# Side-chain replacements in a minibinder against a sulfurtransferase

The target was a sulfurtransferase from Actinomycetes, or possibly one domain of it.

Target sequence: MNQFDNSDDGAEGGERGSHAGGTPAALTVDQLLEESRSGLVRVHPSDLEREMAAGALVVDIRPVDQRDRDGEIPGAVVIDRNVLEWRLDPSSAHRLPIADDPARRIVVVCNEGYSSSLAAHTLQRLGLIRATDLIGGFQAWAALRNQSSE

Starting binder sequence: SELEEILKEMEEKLEELEEKFKEKKEAGMDKKEFRKEAFKAIGKVAKKQHKKLKKYFEKNPGSEEAFEALIKMDDHYNDATAKIMKLLN

Backbone model:
């Protein structure tokens, strides 16, 4: 099934077992994404600099190839996605020194704003209750900057 | 070790960039061009060293030392970025 119904009955009347009527053992990736985002106060690309100026830790989790190809976010801290949770967990031996305040606003930035939502949700499970992500990721932010008023 | 050499080479190359950009600042380089060139130069060093680390992972799957090296590479990257951008203050 490649389409997701936006209604509350998206789990109802499934194909080979009702998503709504069955006993679902697992979420679909779209359901997982929606669940992850339900606890996030996501940042619009036009607000990213304001968030950073207000003290938010902006974390760029894009792989080095994407950063080299597409550029950086000035002021962001880079953390590879593969080590993200260990660098931001307040109790981790690998914690970044700046990640010393679990109430700090953290804005996770991936390329297009999908995997960052899952990551931000996981960070909230680690006690970083103000963790969130950037709507549309780096690409949306960069597009706004490239569309500066003519 | 191989990982230590990868990390040390990265640190040395980033220190060379710090000196290079100090000279560019003293020569009056435009701030916008300075930021653009600095991010590009730092990123190029990082990409090269990450490629070496990826090859190490392929030869040594599951290596805890390689996991820690990735963390240290991010630290070197962020430290160099902060030091070089501070030159514009």
């Amino acid at each position: 099934m490649n389409q997701f119904d936006n209604s509350d009955d998206g789990a109802e009347g499934g194909e080979r077992g009702s998503h709504a009527g069955g006993t679902p053992a697992a979420l679909t990736v779209d359901q997982l994404l929606e669940e992850s985002r339900s606890g996030l106060v996501r940042v619009h690309p036009s607000d990213l600099e304001r968030e950073m100026a207000a003290g938010a830790l902006v974390v760029d989790i894009r792989p080095v190839d994407q950063r080299d190809r597409d550029g950086e976010i000035p002021g962001a801290v880079v953390i590879d996605r593969n080590v993200l949770e260990w660098r931001l967990d307040p109790s981790s031996a690998h914690r970044l020194p700046i990640a010393d305040d679990p109430a700090r606003r953290i804005v996770v930035v991936c390329n297009e704003g999908y995997s960052s939502s899952l990551a931000a949700h996981t960070l909230q499970r680690l006690g970083l209750i103000r963790a969130t992500d950037l709507i549309g990721g780096f690409q949306a932010w960069a597009a706004l900057r490239n569309q500066s008023s003519e | 070790s191989e990982l230590e050499e990868i990390l040390k080479e990265m640190e040395e190359k980033l220190e060379e960039l710090e000196e290079k950009f100090k000279e560019k600042k003293e020569a009056g380089m435009d701030k916008k061009e300075f930021r653009k060139e600095a991010f590009k130069a730092i990123g190029k060093v990082a990409k090269k060293q990450h490629k070496k680390l990826k090859k190490y992972f392929e030869k040594n799957p599951g290596s805890e030392e390689a996991f820690e090296a990735l963390i240290k590479m991010d630290d070197h990257y962020n430290d160099a970025t902060a030091k070089i951008m501070k030159l514009l203050n």

All structures and outcomes described here were computed, and none was measured.

Mutant 1. Serine in place of the binder's Asn78 brought a large loss in predicted binding compared with the starting design. Asn78, on helix 3, had rested against target Val77 and Val78 and hydrogen-bonded to the Val78 backbone. The mutant could not be placed reliably on the target. Serine is also polar, but was probably too short to reach that backbone.

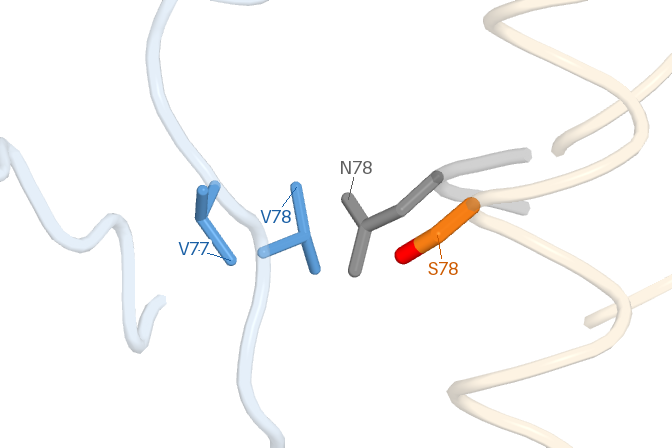
Serine in place of binder Asn78 near target Val77 and Val78, with the old side chain gray, the new one orange and target residues blue. Only one of the repeated predictions is pictured each time, with dashes for its possible hydrogen bonds; a bond that most other predictions lack is treated as absent in the text.

Mutant 2. Glutamate in place of Asp74 put the binder below the current lead, still the starting design, in predicted binding. From helix 3, Asp74 had touched target Ile79 and hydrogen-bonded to the backbone of target Asp80. No dependable model of the new complex emerged. Since the charge was conserved, the extra length may have spoiled the hydrogen bond's geometry.

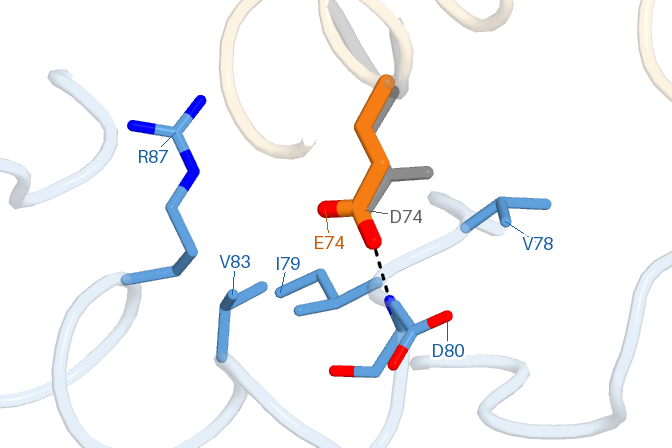
Glutamate in place of binder Asp74, with target Ile79, Asp80 and Arg87.

Mutant 3. Phenylalanine in place of the binder's Leu87 was predicted to preserve affinity. Neither residue made lasting contact with the target from this helix 3 position, so the larger ring presumably had nothing to add. The replacement was not kept.

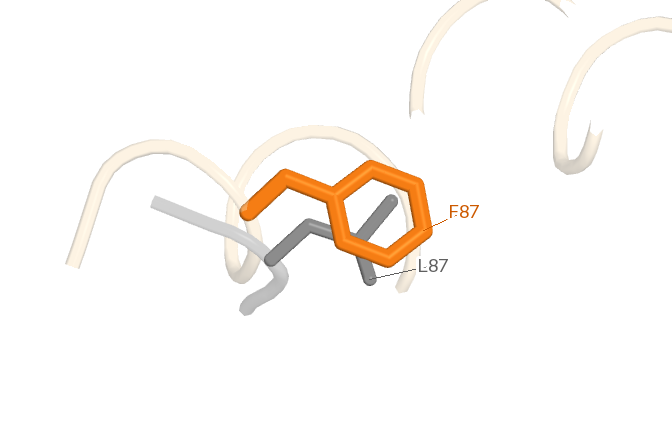
Phenylalanine in place of binder Leu87, with no target residue near enough to be drawn.

Mutant 4. A binder with alanine in place of Phe39, tyrosine in place of Gly43, and leucine in place of both Phe67 and Glu68 was expected to form a much weaker complex. On helix 2, Phe39 had covered target Glu72 and Pro74, while Gly43 had grazed target Val64 and Asp68. On helix 3, Phe67 had met target Val83 and Trp86, and Glu68 had met target His94. The mutant's binding arrangement was uncertain, and no single replacement could be blamed.

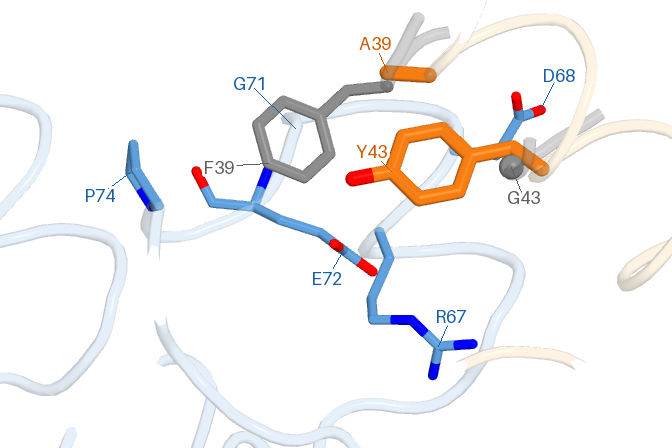
Tyrosine in place of binder Gly43 and alanine in place of Phe39, with target Arg67, Asp68, Glu72 and Pro74.

Mutant 5. On the binder's helix 3, methionine in place of both Phe67 and Leu70, valine in place of Ile71 and glutamine in place of Tyr77 caused a large computed loss in binding. The first three original residues had clustered around target Val83, while Tyr77 had lain against target Glu72 and Val78 and hydrogen-bonded to Glu72. Reshaping so much of this surface probably disrupted the fit, though there was no trustworthy structure to show how.

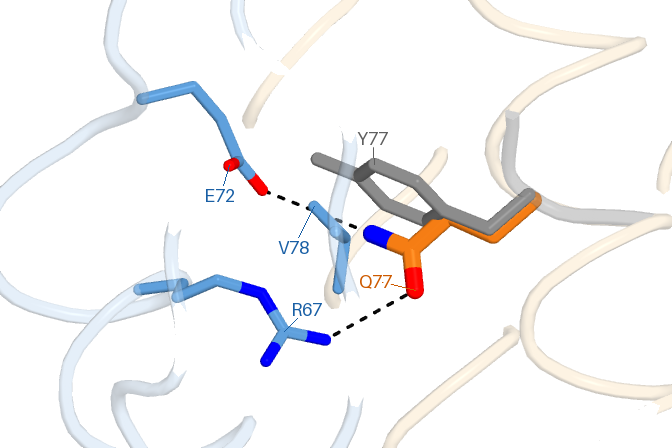
Glutamine in place of binder Tyr77, with target Arg67, Glu72 and Val78.

Mutant 6. Methionine in place of Ile71 lifted the binder above the current lead in predicted binding. The helix 3 isoleucine had contacted target Val83, Arg87 and His94. Methionine retained these partners and also reached target Trp86, suggesting that a flexible, unbranched nonpolar chain fitted the patch better. This mutant became the current lead.

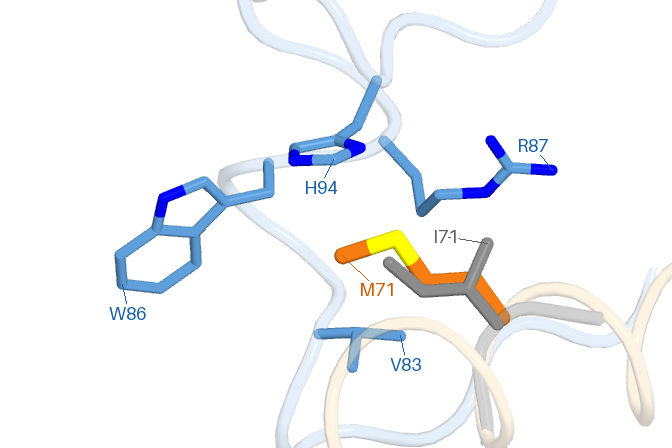
Methionine in place of binder Ile71, with target Val83, Trp86, Arg87 and His94.

Mutant 7. Serine in place of both Asp30 and Phe67 in the binder left modelled affinity about the same. Loop position 30 had no persistent target contact before or after. Ser67 only brushed target Val83, whereas the ring had leaned on both Val83 and Trp86. Those contacts therefore seemed dispensable in this design, but neither replacement was carried forward.

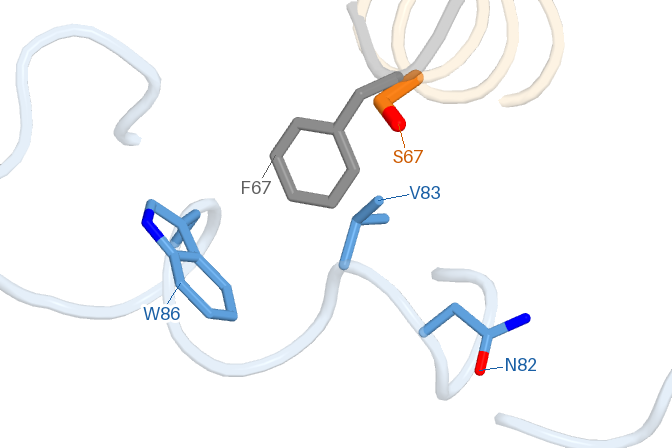
Serine in place of binder Phe67, with target Asn82, Val83 and Trp86.

Mutant 8. Histidine in place of the binder's Met71 was expected to weaken the complex greatly. Methionine had nestled among target Val83, Trp86, Arg87 and His94, but the histidine mutant found no well-defined position on the target. A rigid, polar ring probably suited this patch less than either methionine or isoleucine.

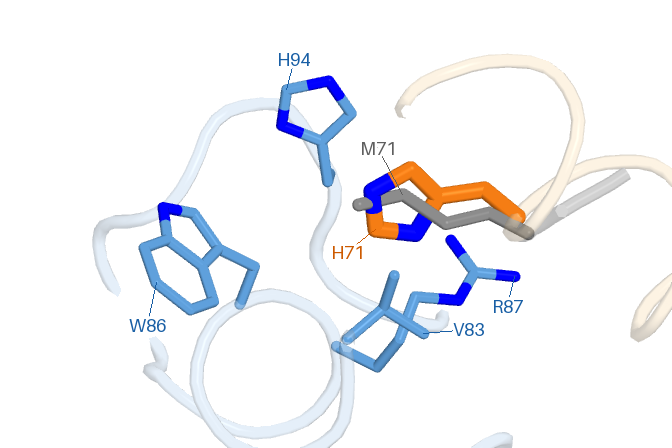
Histidine in place of binder Met71, with target Val83, Trp86, Arg87 and His94.

Mutant 9. Tyrosine in place of Lys47 and tryptophan in place of Asp75 cost the binder heavily in predicted binding. Lys47 on helix 2 had formed salt bridges with target Asp65 and Asp68, and Asp75 on helix 3 had paired with target Arg87. The new complex could not be modelled with confidence. Lost charge pairing or added aromatic bulk could have been responsible, at either position.

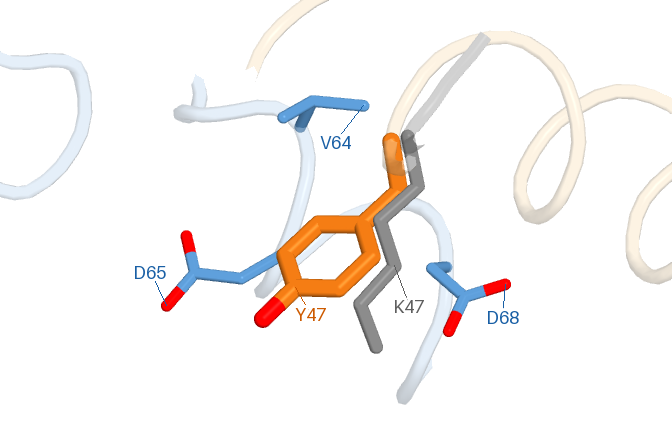
Tyrosine in place of binder Lys47, with target Val64, Asp65 and Asp68.

Mutant 10. With leucine in place of Phe39 and tyrosine in place of Lys44, both on helix 2, the binder fell below the current lead in computed binding. Leucine only skimmed target Glu72, against which the phenylalanine had packed. Position 44 made marginal contact with target Asp68 either way, so losing the ring at 39 was the likelier cause, though it was not tested alone.

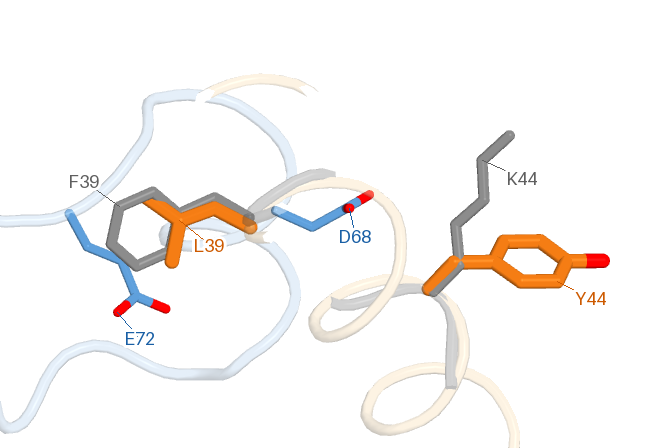
Leucine in place of binder Phe39 and tyrosine in place of Lys44, with target Asp68 and Glu72.

Mutant 11. Arginine in place of the binder's His50 was predicted to leave affinity roughly unchanged. This helix 2 residue stayed against target Val64 and gained a salt bridge with target Asp80, while binder Phe39 picked up target Pro74. The added contacts brought no clear benefit, perhaps because pairing charges means giving up favorable interactions with water. The current lead was retained.

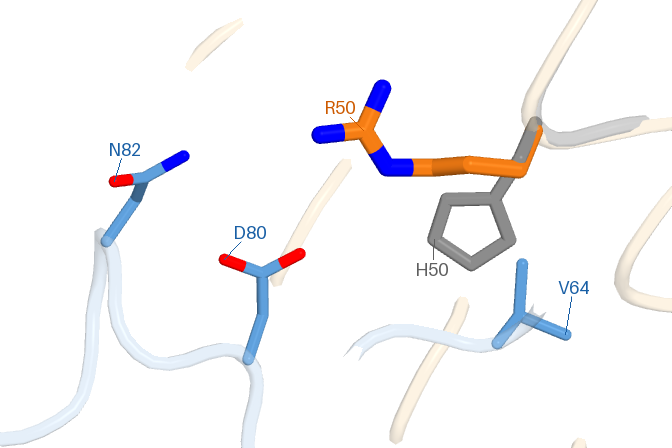
Arginine in place of binder His50, with target Val64, Asp80 and Asn82.

Mutant 12. Valine in place of Ala46, on the binder's helix 2, was expected to weaken the complex. Valine pressed against target Val64, which alanine had scarcely reached, but binder Tyr77 lost its packing against target Glu72. The extra bulk may have shifted the binder, trading a useful contact for a lesser one.

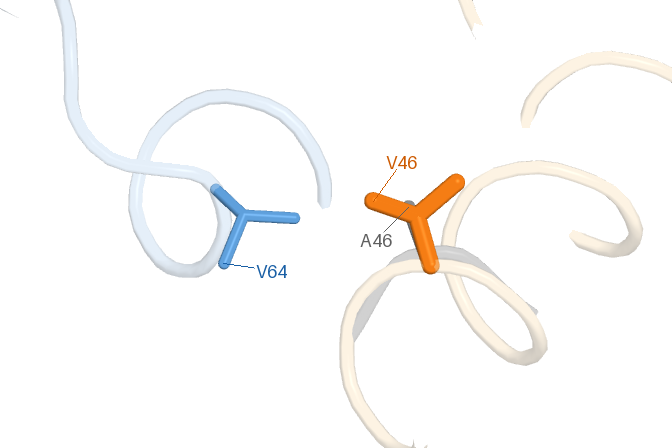
Valine in place of binder Ala46, with target Val64.

Mutant 13. Leucine in place of Ile42 and valine in place of Gly43, on the binder's helix 2, produced a large gain in predicted binding. Gly43 had hardly touched target Val64 and Asp68, whereas valine settled against target Arg67 and Asp68. Binder Phe39 also gained contact with target Pro74. Position 42 had no steady target partner in either form, so valine filling a gap was a plausible explanation, although leucine may have helped indirectly. Both replacements entered the current lead.

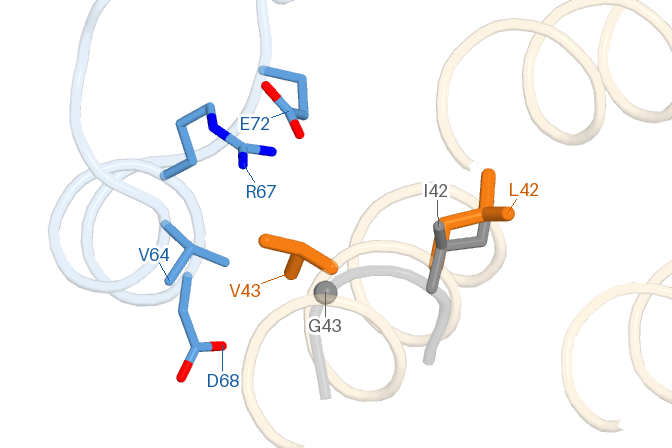
Valine in place of binder Gly43 and leucine in place of Ile42, with target Val64, Arg67, Asp68 and Glu72.

Mutant 14. Isoleucine in place of Leu70 and alanine in place of Asn78 left the binder below the current lead in modelled binding. On helix 3, position 70 still touched target Asp80 and Val83, but alanine gave up asparagine's packing against target Val77 and Val78 and its backbone hydrogen bond. Binder Glu68, Met71 and Asp74 also lost contact with target His94, Trp86 and Ile79, respectively. Together with mutant 1, this pointed to a need for Asn78, without excluding an effect of isoleucine.

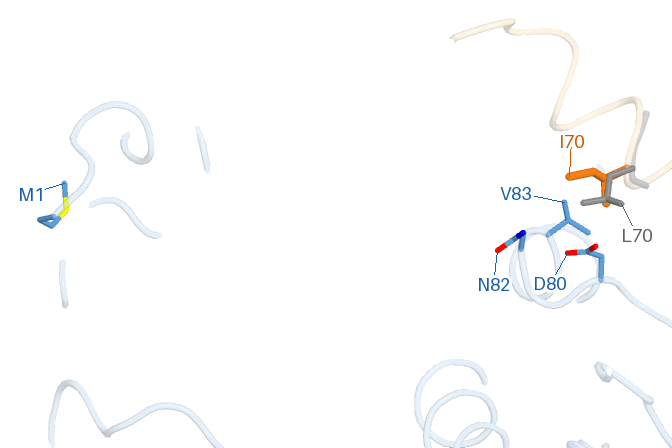
Isoleucine in place of binder Leu70, with target Asp80, Asn82 and Val83.

Mutant 15. A binder with tyrosine in place of Phe39, arginine in place of His50, aspartate in place of Lys54 and histidine in place of Asn60 was predicted to have higher affinity. Tyr39 kept the ring's contacts with target Glu72 and Pro74 and added a hydrogen bond to the backbone of target Gly75. Arg50 again bridged to target Asp80, while positions 54 on helix 2 and 60 in a loop remained without stable target contacts. Elsewhere, binder Arg35 reached target Pro74 and binder Lys44 paired with target Asp68, though binder Met71 lost target Trp86. Since Arg50 alone had made little difference earlier, tyrosine was a plausible but unproven contributor. All four replacements were carried into the current lead.

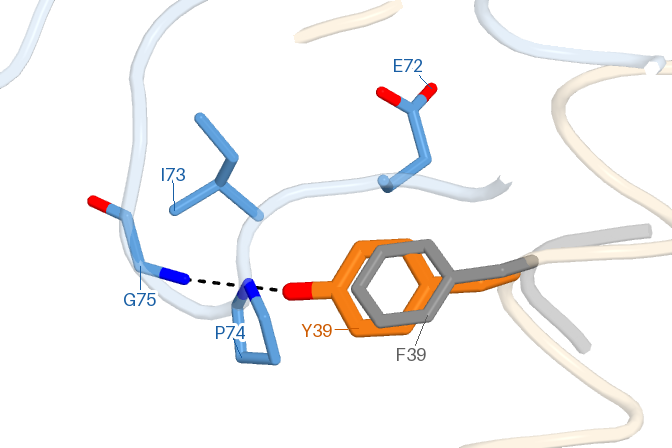
Tyrosine in place of binder Phe39, with target Glu72, Ile73, Pro74 and Gly75.

Mutant 16. Tryptophan in place of Phe67, on the binder's helix 3, was expected to leave the complex about as strong as before. The larger ring kept target Val83 and Trp86 and added target His94, but binder Arg35 and Lys44 lost their new contacts. These changes may have cancelled, or position 67 may simply have mattered little, as mutant 7 suggested. The replacement was not adopted.

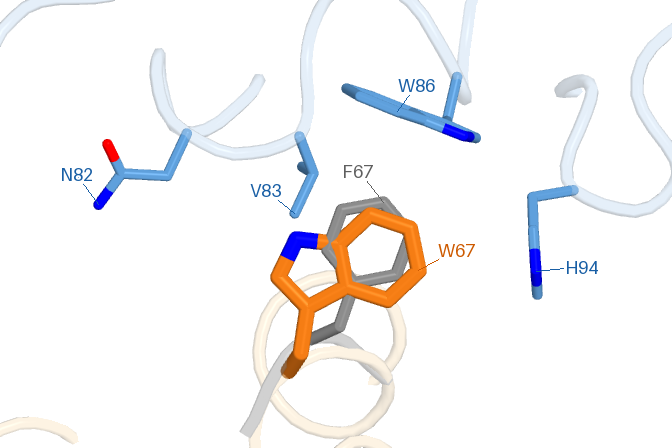
Tryptophan in place of binder Phe67, with target Val83, Trp86 and His94.

The best design overall was mutant 15, which had a confidently modelled interface and far better predicted binding than the start. It carried Tyr39, Leu42, Val43, Arg50, Asp54, His60 and Met71.

Final binder sequence: SELEEILKEMEEKLEELEEKFKEKKEAGMDKKEFRKEAYKALVKVAKKQRKKLDKYFEKHPGSEEAFEALMKMDDHYNDATAKIMKLLN

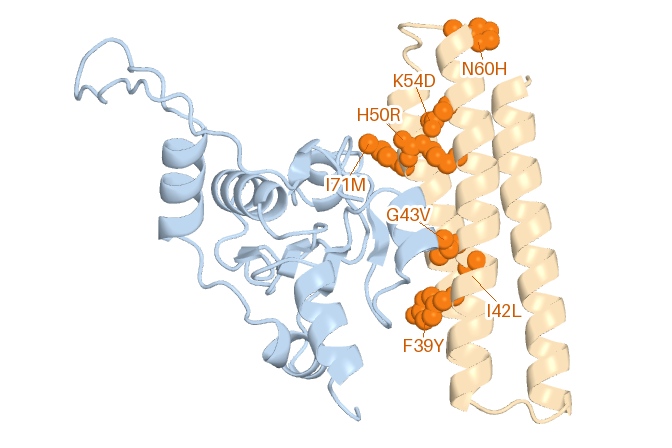
The whole final complex, with the target pale blue, the binder pale orange and side chains that differ from the start as orange spheres.

The predictions favored a binder that engaged this target through helices 2 and 3. On helix 3, they favored Asp74 and Asn78, polar side chains sized to hydrogen-bond to the target backbone at Asp80 and Val78, and a flexible, nonpolar methionine at 71. Binder Leu70 and Tyr77 supplied further packing, while Asp75 and helix 2's Lys47 complemented target charges, although these four were changed only in combinations. On helix 2, the favored designs had an aromatic ring at 39, with tyrosine in the best, and a compact valine at 43 alongside Leu42.

Binder position 67 tolerated both small and large side chains, and position 50 accepted histidine or arginine. The predictions argued against shortening Asn78, lengthening Asp74, putting histidine at 71, enlarging Ala46 to valine, or exchanging both charges at 47 and 75 for aromatic rings.